The surface this binder covers on the Bacillota sporulation protein YabP has two parts: a face of β-strands where hydrophobic and polar side chains mingle, and a short helical stretch at the C-terminus, rich in phenylalanine and leucine. The binder is a 67-residue miniprotein with three helices.

Target sequence: MEENIKKHCVSINERKEVFIDGILKLDSFDKNEFLISTSKGYLHITGKDLTLGNMDMEKGTLSINGSIDSVSYLNSSTEQNKEGFFKKLFK

Starting binder sequence: SPPDLSKNEQILFKYAAQGKPESKIILRLAIKVAKKLIKRFKNDPEILKELKEILKEFEERLKELEN

Predicted starting complex, target first:
Amino acid sequence: MEENIKKHCVSINERKEVFIDGILKLDSFDKNEFLISTSKGYLHITGKDLTLGNMDMEKGTLSINGSIDSVSYLNSSTEQNKEGFFKKLFK
Amino acid sequence: SPPDLSKNEQILFKYAAQGKPESKIILRLAIKVAKKLIKRFKNDPEILKELKEILKEFEERLKELEN
Repeated sequence: MEENIKKHCVSINERKEVFIDGILKLDSFDKNEFLISTSKGYLHITGKDLTLGNMDMEKGTLSINGSIDSVSYLNSSTEQNKEGFFKKLFK
Repeated sequence: SPPDLSKNEQILFKYAAQGKPESKIILRLAIKVAKKLIKRFKNDPEILKELKEILKEFEERLKELEN
């Protein structure tokens, strides 16, 4: 029996390997950064000598090898004073 | 209706416009989004002026990172 619980996880091993599931699309990458659409946000990973490892879009999984510096989500909720302007753009 | 931007393009543009991203990839994508927005809002001078200022800021920041 397998579960239908689809979760987004990010696993970082030794700062040399990142395993990600729950991905929707690999938007862009180079040797210093990856930008990834996931079910829980727009994920940005930075580092040095980064390479794409395995990618399986049916499973929604992706791995990255290299020296990992940061992992962050770009989904800003807020606080900036430009909210009214963005509402006009994206209503 | 609003411009044809994906949710991620909207998130990325807001992120870049609200901060000082140190990412060339993010800035290059944000510049593309800004140009799409300028094209779609060409008939709204108040929004267009602000978009052009934002685009100029993105381009200056990208130039700084490339130097």

All structures and changes in binding described here are computed predictions, not laboratory measurements.

At the start, the binder's first two helices meet target Glu33, Leu35, Ser37, Tyr42, His44 and Leu74 on the strands, while all three gather around target Phe85, Phe86, Leu89 and Phe90. Each mutant is made from, and compared with, the incumbent, the best design so far. Substitutions always refer to the binder.

When introduced into the starting binder, Phe13→Tyr + Tyr15→Val is predicted to impair binding severely. Both sites lie in helix 1, where Phe13 rests against target Phe86, Leu89 and Phe90, and Tyr15 against target Leu74. The mutant cannot be placed reliably on the target. A hydroxyl may be unwelcome in that greasy cluster, and valine is both short and a poor helix former, but the two effects cannot be separated.

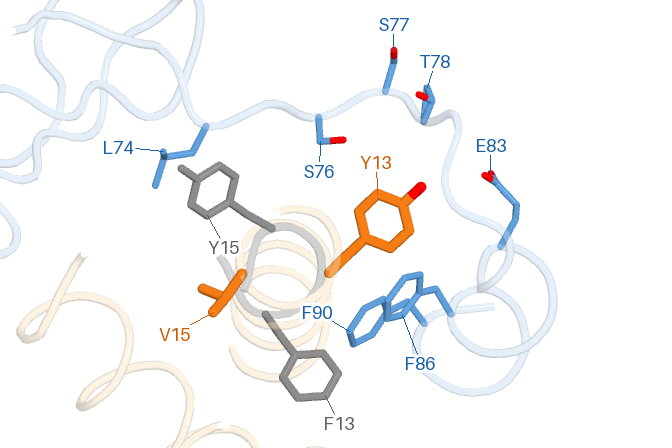
Phe13→Tyr + Tyr15→Val laid onto the earlier pose, with old side chains gray, new ones orange, and target residues, including Leu74, Phe86 and Phe90, blue. These views use one predicted model apiece and draw its polar contacts as dashes; a bond that most other predictions lack is treated as absent in the text.

Gln10→His yields a looser binder in the prediction. Either side chain at this helix 1 site lies against target Phe90, so the local contact does not explain the decline. Elsewhere, target Lys82 trades a hydrogen bond with the backbone of binder Ala17 for a salt bridge with binder Glu50, and binder Ile11 leaves target Leu74.

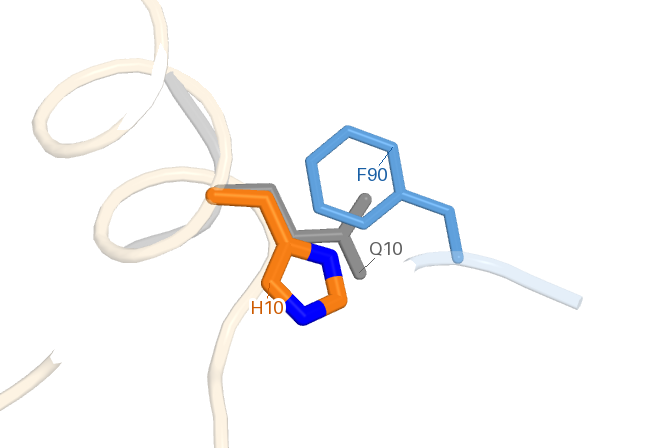
Gln10→His beside target Phe90.

The binder with Leu29→Pro is expected to bind less avidly than the incumbent. Leu29, in helix 2, only grazes target Leu35 and Tyr42, and proline grazes just the former. Proline lacks the amide hydrogen that a helix needs, so distortion is a likely cause. Consistent with this, nearby binder Ile26 loses its contact with target Leu74.

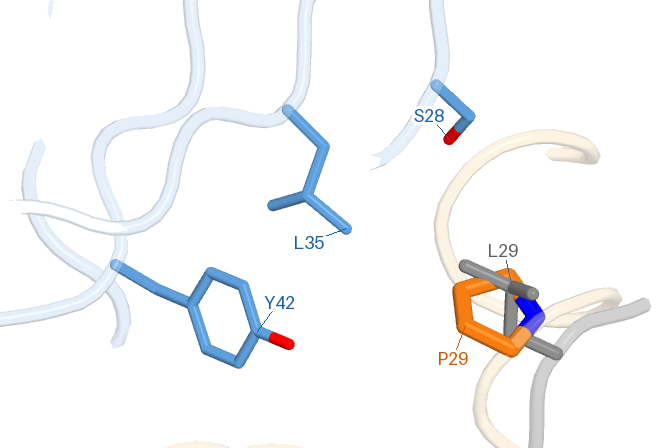
Leu29→Pro with target Ser28, Leu35 and Tyr42.

Think of Gln10→Val + Leu51→Phe as a predicted downgrade. Valine still meets target Phe90, and the phenylalanine in helix 3 meets target Phe85 and Leu89 as leucine did. Around them, however, binder Phe13 loses target Leu89 and binder Ile54 loses target Phe85. The larger ring may crowd its neighbors, though the valine could also be responsible.

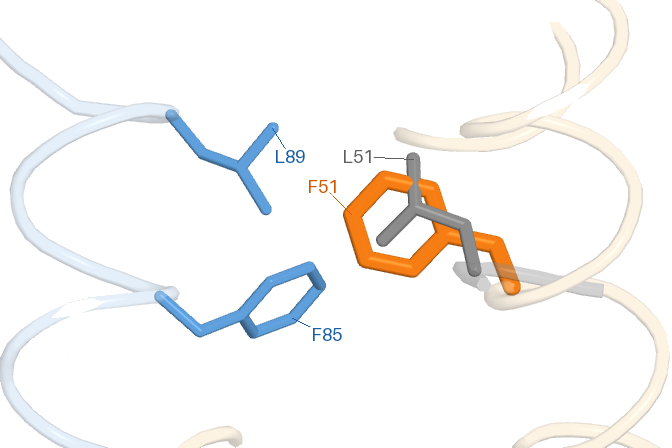
Leu51→Phe with target Phe85 and Leu89.

When introduced together, Ile25→Ala + Phe41→Tyr improves modelled binding. Early in helix 2, alanine gives up isoleucine's contacts with target Ser28 and Phe29, but still touches target Glu33 and Leu35 and keeps its backbone hydrogen bond to that glutamate. Farther along the helix, tyrosine preserves the ring's contact with target Leu89 and adds a hydrogen bond to its backbone. Binder Asn8 also gains a bond to the backbone of target Thr38. Adding a polar bond without sacrificing packing is a plausible benefit, although neither substitution is tested alone. This mutant becomes the incumbent.

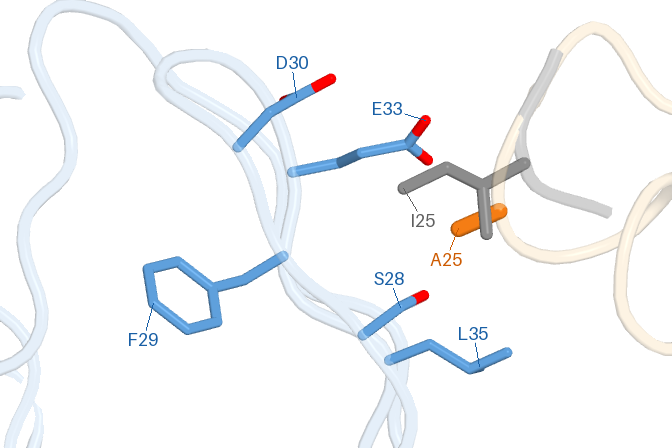
Ile25→Ala with target Ser28, Phe29, Glu33 and Leu35.

Leu12→Ile + Leu37→Met, applied to the new incumbent, is predicted to yield a far looser binder. Leu12 in helix 1 sits on target Tyr42 and Leu74, and Leu37 in helix 2 on target Leu89 and Phe90, so both parts of the interface are altered at once. No trustworthy bound arrangement emerges. Even swaps among hydrophobic residues change branching and flexibility, which a close fit may not tolerate.

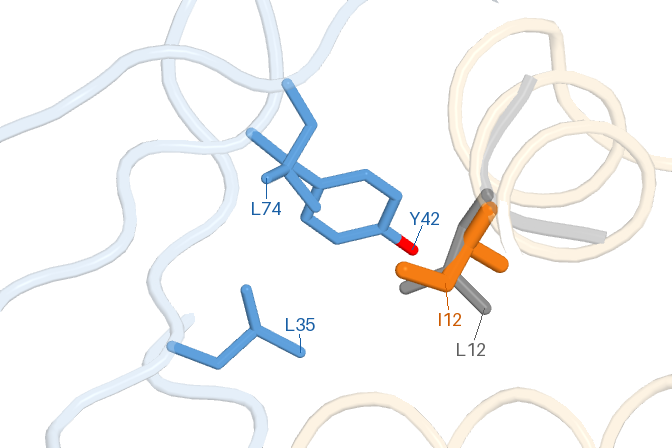
Leu12→Ile with target Leu35, Tyr42 and Leu74.

With Glu50→Asn, the binder is expected to bind far less avidly than the incumbent. The glutamate in helix 3 lies along target Phe85, whereas asparagine only brushes target Lys88 and Leu89. The whole binder shifts: its Asn8 loses a hydrogen bond to target Ser37, and its Gln10 and Phe13 both leave target Phe90. Charged residues can pack through their methylene groups, and asparagine may be too short to do that job here.

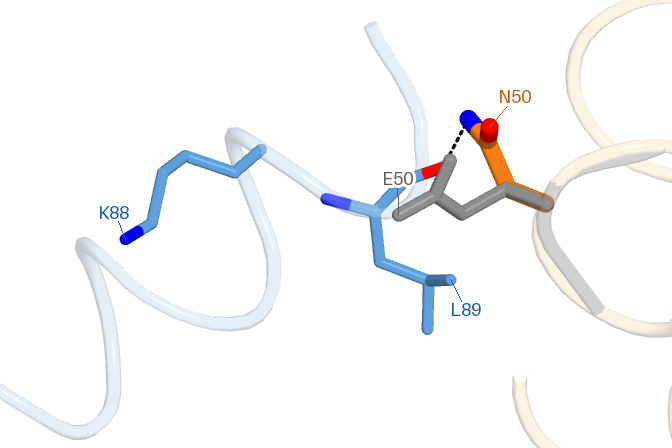
Glu50→Asn near target Lys88 and Leu89, with the old binder laid onto the new pose.

Think of Glu9→Gln + Gln10→Met as roughly neutral for predicted binding. In helix 1, Gln9 settles against target Tyr42, which glutamate hardly reached, and Met10 touches target Leu89 as well as Phe90. Meanwhile, binder Phe13 and Leu37 lose their hold on target Phe90. Gains and losses seem to cancel, and the pair is not kept.

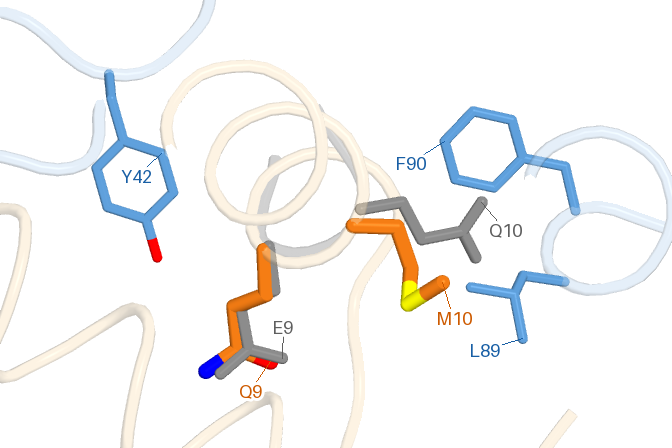
Glu9→Gln + Gln10→Met with target Tyr42, Leu89 and Phe90.

When introduced alone, Leu12→Tyr sharply impairs computed binding. The leucine nestles against target Tyr42 and Leu74, while the tyrosine mutant has no dependable placement. A long, rigid ring with a polar tip probably does not fit there. Together with the earlier mutant carrying isoleucine, this suggests that the site is selective for leucine's shape.

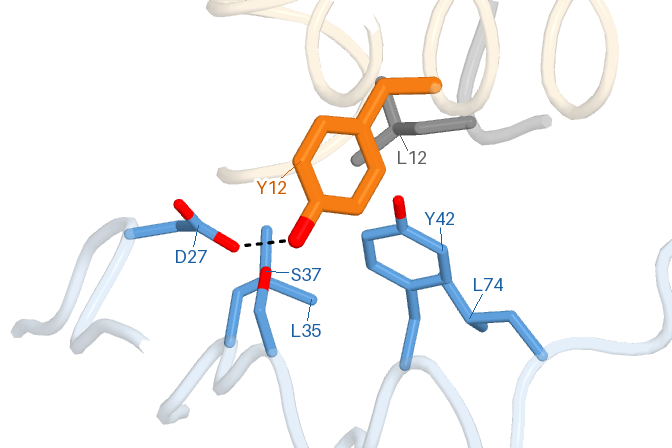
Leu12→Tyr with target Asp27, Leu35, Ser37, Tyr42 and Leu74.

Leu51→Val yields a binder predicted to be about equivalent to the incumbent. The shorter side chain withdraws from target Phe85 and Leu89 until it only skims them, while binder Gln18 picks up a hydrogen bond to the backbone of target Glu79. Close packing at binder position 51 appears dispensable, but with no clear gain the leucine stays.

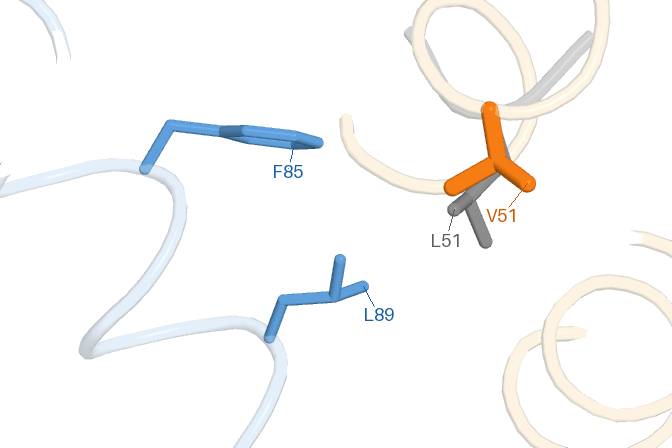
Leu51→Val with target Phe85 and Leu89.

The binder with Lys14→Val + Ala17→Pro is expected to bind much less avidly than the incumbent. Lys14 stretches across target Ser76, Phe86 and Phe90, and Ala17 abuts target Phe86. The mutant's position on the target is too uncertain to read contacts from. A β-branched residue and a proline one turn apart could well destabilize helix 1, and valine also lacks lysine's reach.

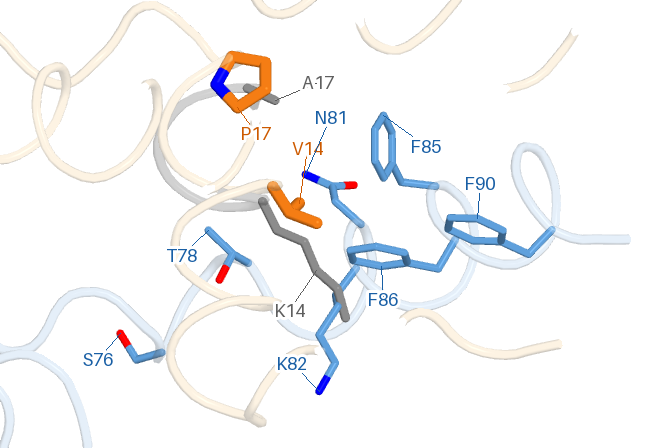
Lys14→Val + Ala17→Pro with target residues including Ser76, Phe86 and Phe90.

Count Gln10→Trp as a downgrade to modelled binding. Glutamine touches target Phe90, and the indole spreads onto target Phe86 and Leu89 as well. Yet binder Phe13 loses target Phe90, binder Lys14 loses target Ser76, and the hydrogen bond from binder Asn8 to target Ser37 disappears. The large side chain seems to win its contacts at its neighbors' expense, a reason to inspect the whole interface after any substitution.

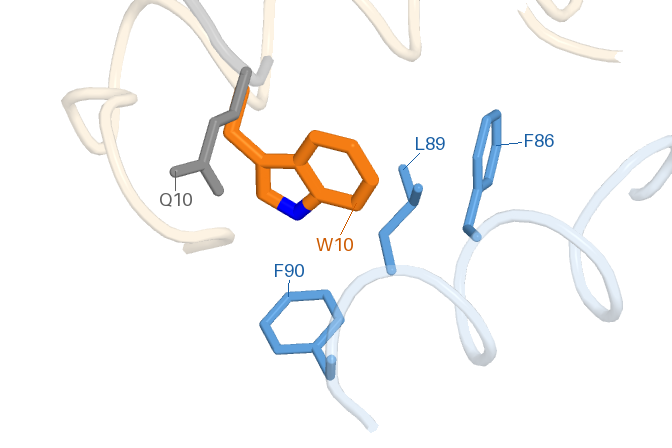
Gln10→Trp with target Phe86, Leu89 and Phe90.

When introduced into the incumbent, Lys14→Met + Gln18→Gly is predicted to improve binding. Methionine meets target Ser76, Phe86 and Phe90 just as lysine did, and may suit them because it offers similar reach with no charge to bury. Late in helix 1, glycine gives up glutamine's hydrogen bond to the backbone of target Ser77 and most of its packing, perhaps leaving the target's loop more room. Binder Glu50 gains a salt bridge with target Lys82. The credit cannot be divided, and both substitutions are carried forward.

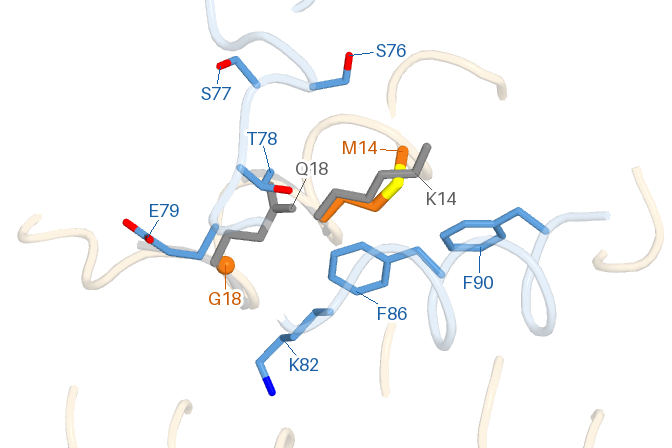
Lys14→Met + Gln18→Gly with target residues including Ser76, Ser77, Phe86 and Phe90.

Lys24→Met, applied to this design, yields about the same computed binding. At the start of helix 2, lysine's backbone hydrogen bond to target Glu33 gives way to a glancing contact, and the salt bridge between binder Glu50 and target Lys82 goes too. Neither interaction appears decisive. Lysine is retained.

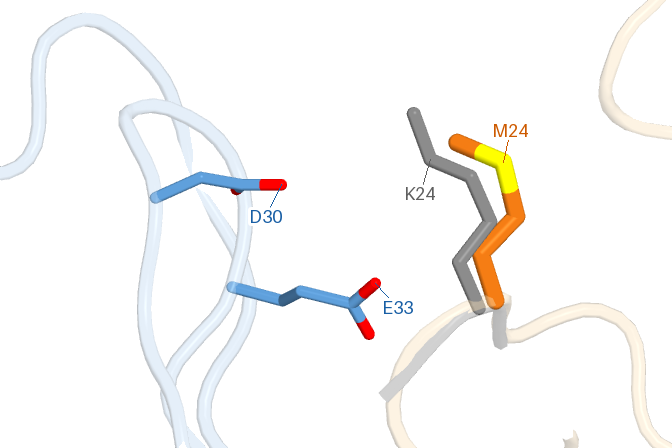
Lys24→Met with target Asp30 and Glu33.

The binder with Gly19→Asn is expected to bind more avidly than the incumbent. Glycine, at the end of helix 1, has no consistent contact with the target, and asparagine only lightly touches target Asn75 and Ser77, while binder Phe13 loses target Phe86. These contacts do not explain the gain. One possibility is that replacing one of two consecutive glycines steadies the end of the helix. This mutant becomes the incumbent.

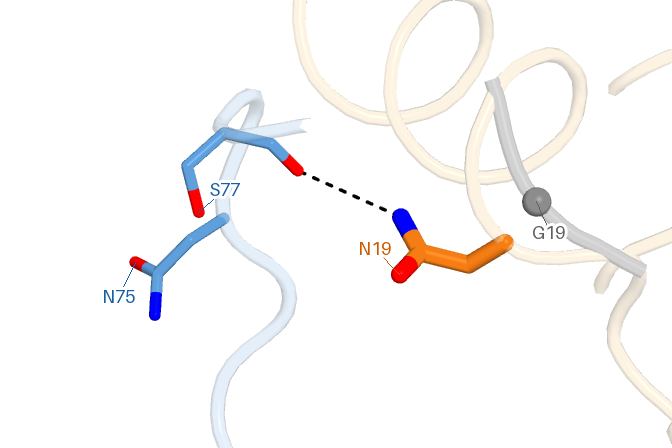
Gly19→Asn with target Asn75 and Ser77.

Think of Leu37→Met + Ile47→Leu as a predicted downgrade. Methionine adds target Leu89 to the existing contact with target Phe90, and the new leucine in helix 3 adds target Lys88 to target Phe85, so the contacts offer no clear cause. Both mutants carrying Met37 fare worse, which hints at a cost of its flexibility, but neither isolates it.

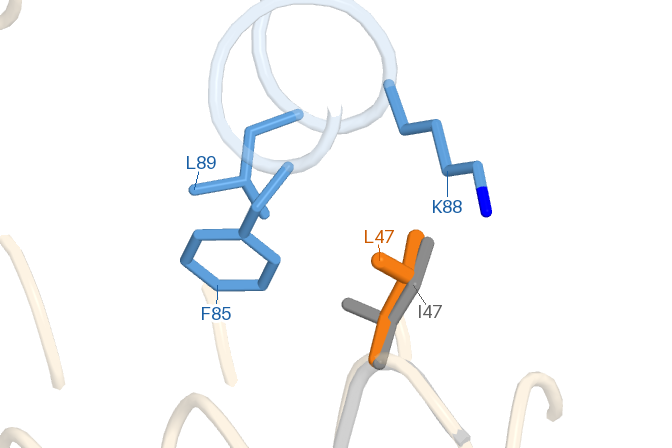
Ile47→Leu with target Phe85, Lys88 and Leu89.

The best design overall carries Lys14→Met + Gln18→Gly + Gly19→Asn + Ile25→Ala + Phe41→Tyr. It is predicted to bind far better than the starting design, and its interface is modelled with confidence.

Final binder sequence: SPPDLSKNEQILFMYAAGNKPESKAILRLAIKVAKKLIKRYKNDPEILKELKEILKEFEERLKELEN

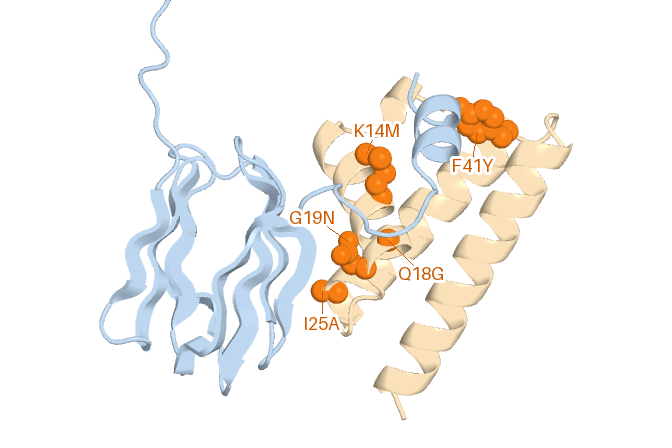
The whole final complex, with the target pale blue, the binder pale orange, and side chains that differ from the start as orange spheres.

The predictions favor a binder that holds both parts of this surface with closely fitted side chains. On the strands, they favor leucine at binder position 12, against target Leu35, Tyr42 and Leu74, supported by binder Tyr15, Ile26 and Leu29. Polar anchors flank this patch: binder Asn8 bonds to target Ser37 and Thr38, while binder Ser23 and the backbone just after it bond to target Glu33. Alanine suffices at binder position 25.

Around the target's C-terminal cluster, the predictions favor binder Phe13 and Leu37, a long uncharged methionine at position 14, glutamate over asparagine at 50, and a tyrosine at 41 that both packs and hydrogen-bonds. Beside the target's loop, they favor binder Gly18 followed by Asn19. The support for Met14 with Gly18, and for Ala25 with Tyr41, applies to each pair as a unit. The predictions argue against proline within the binder's helices, rings at its positions 10 and 12, and extra bulk that gains contacts by displacing those of its neighbors.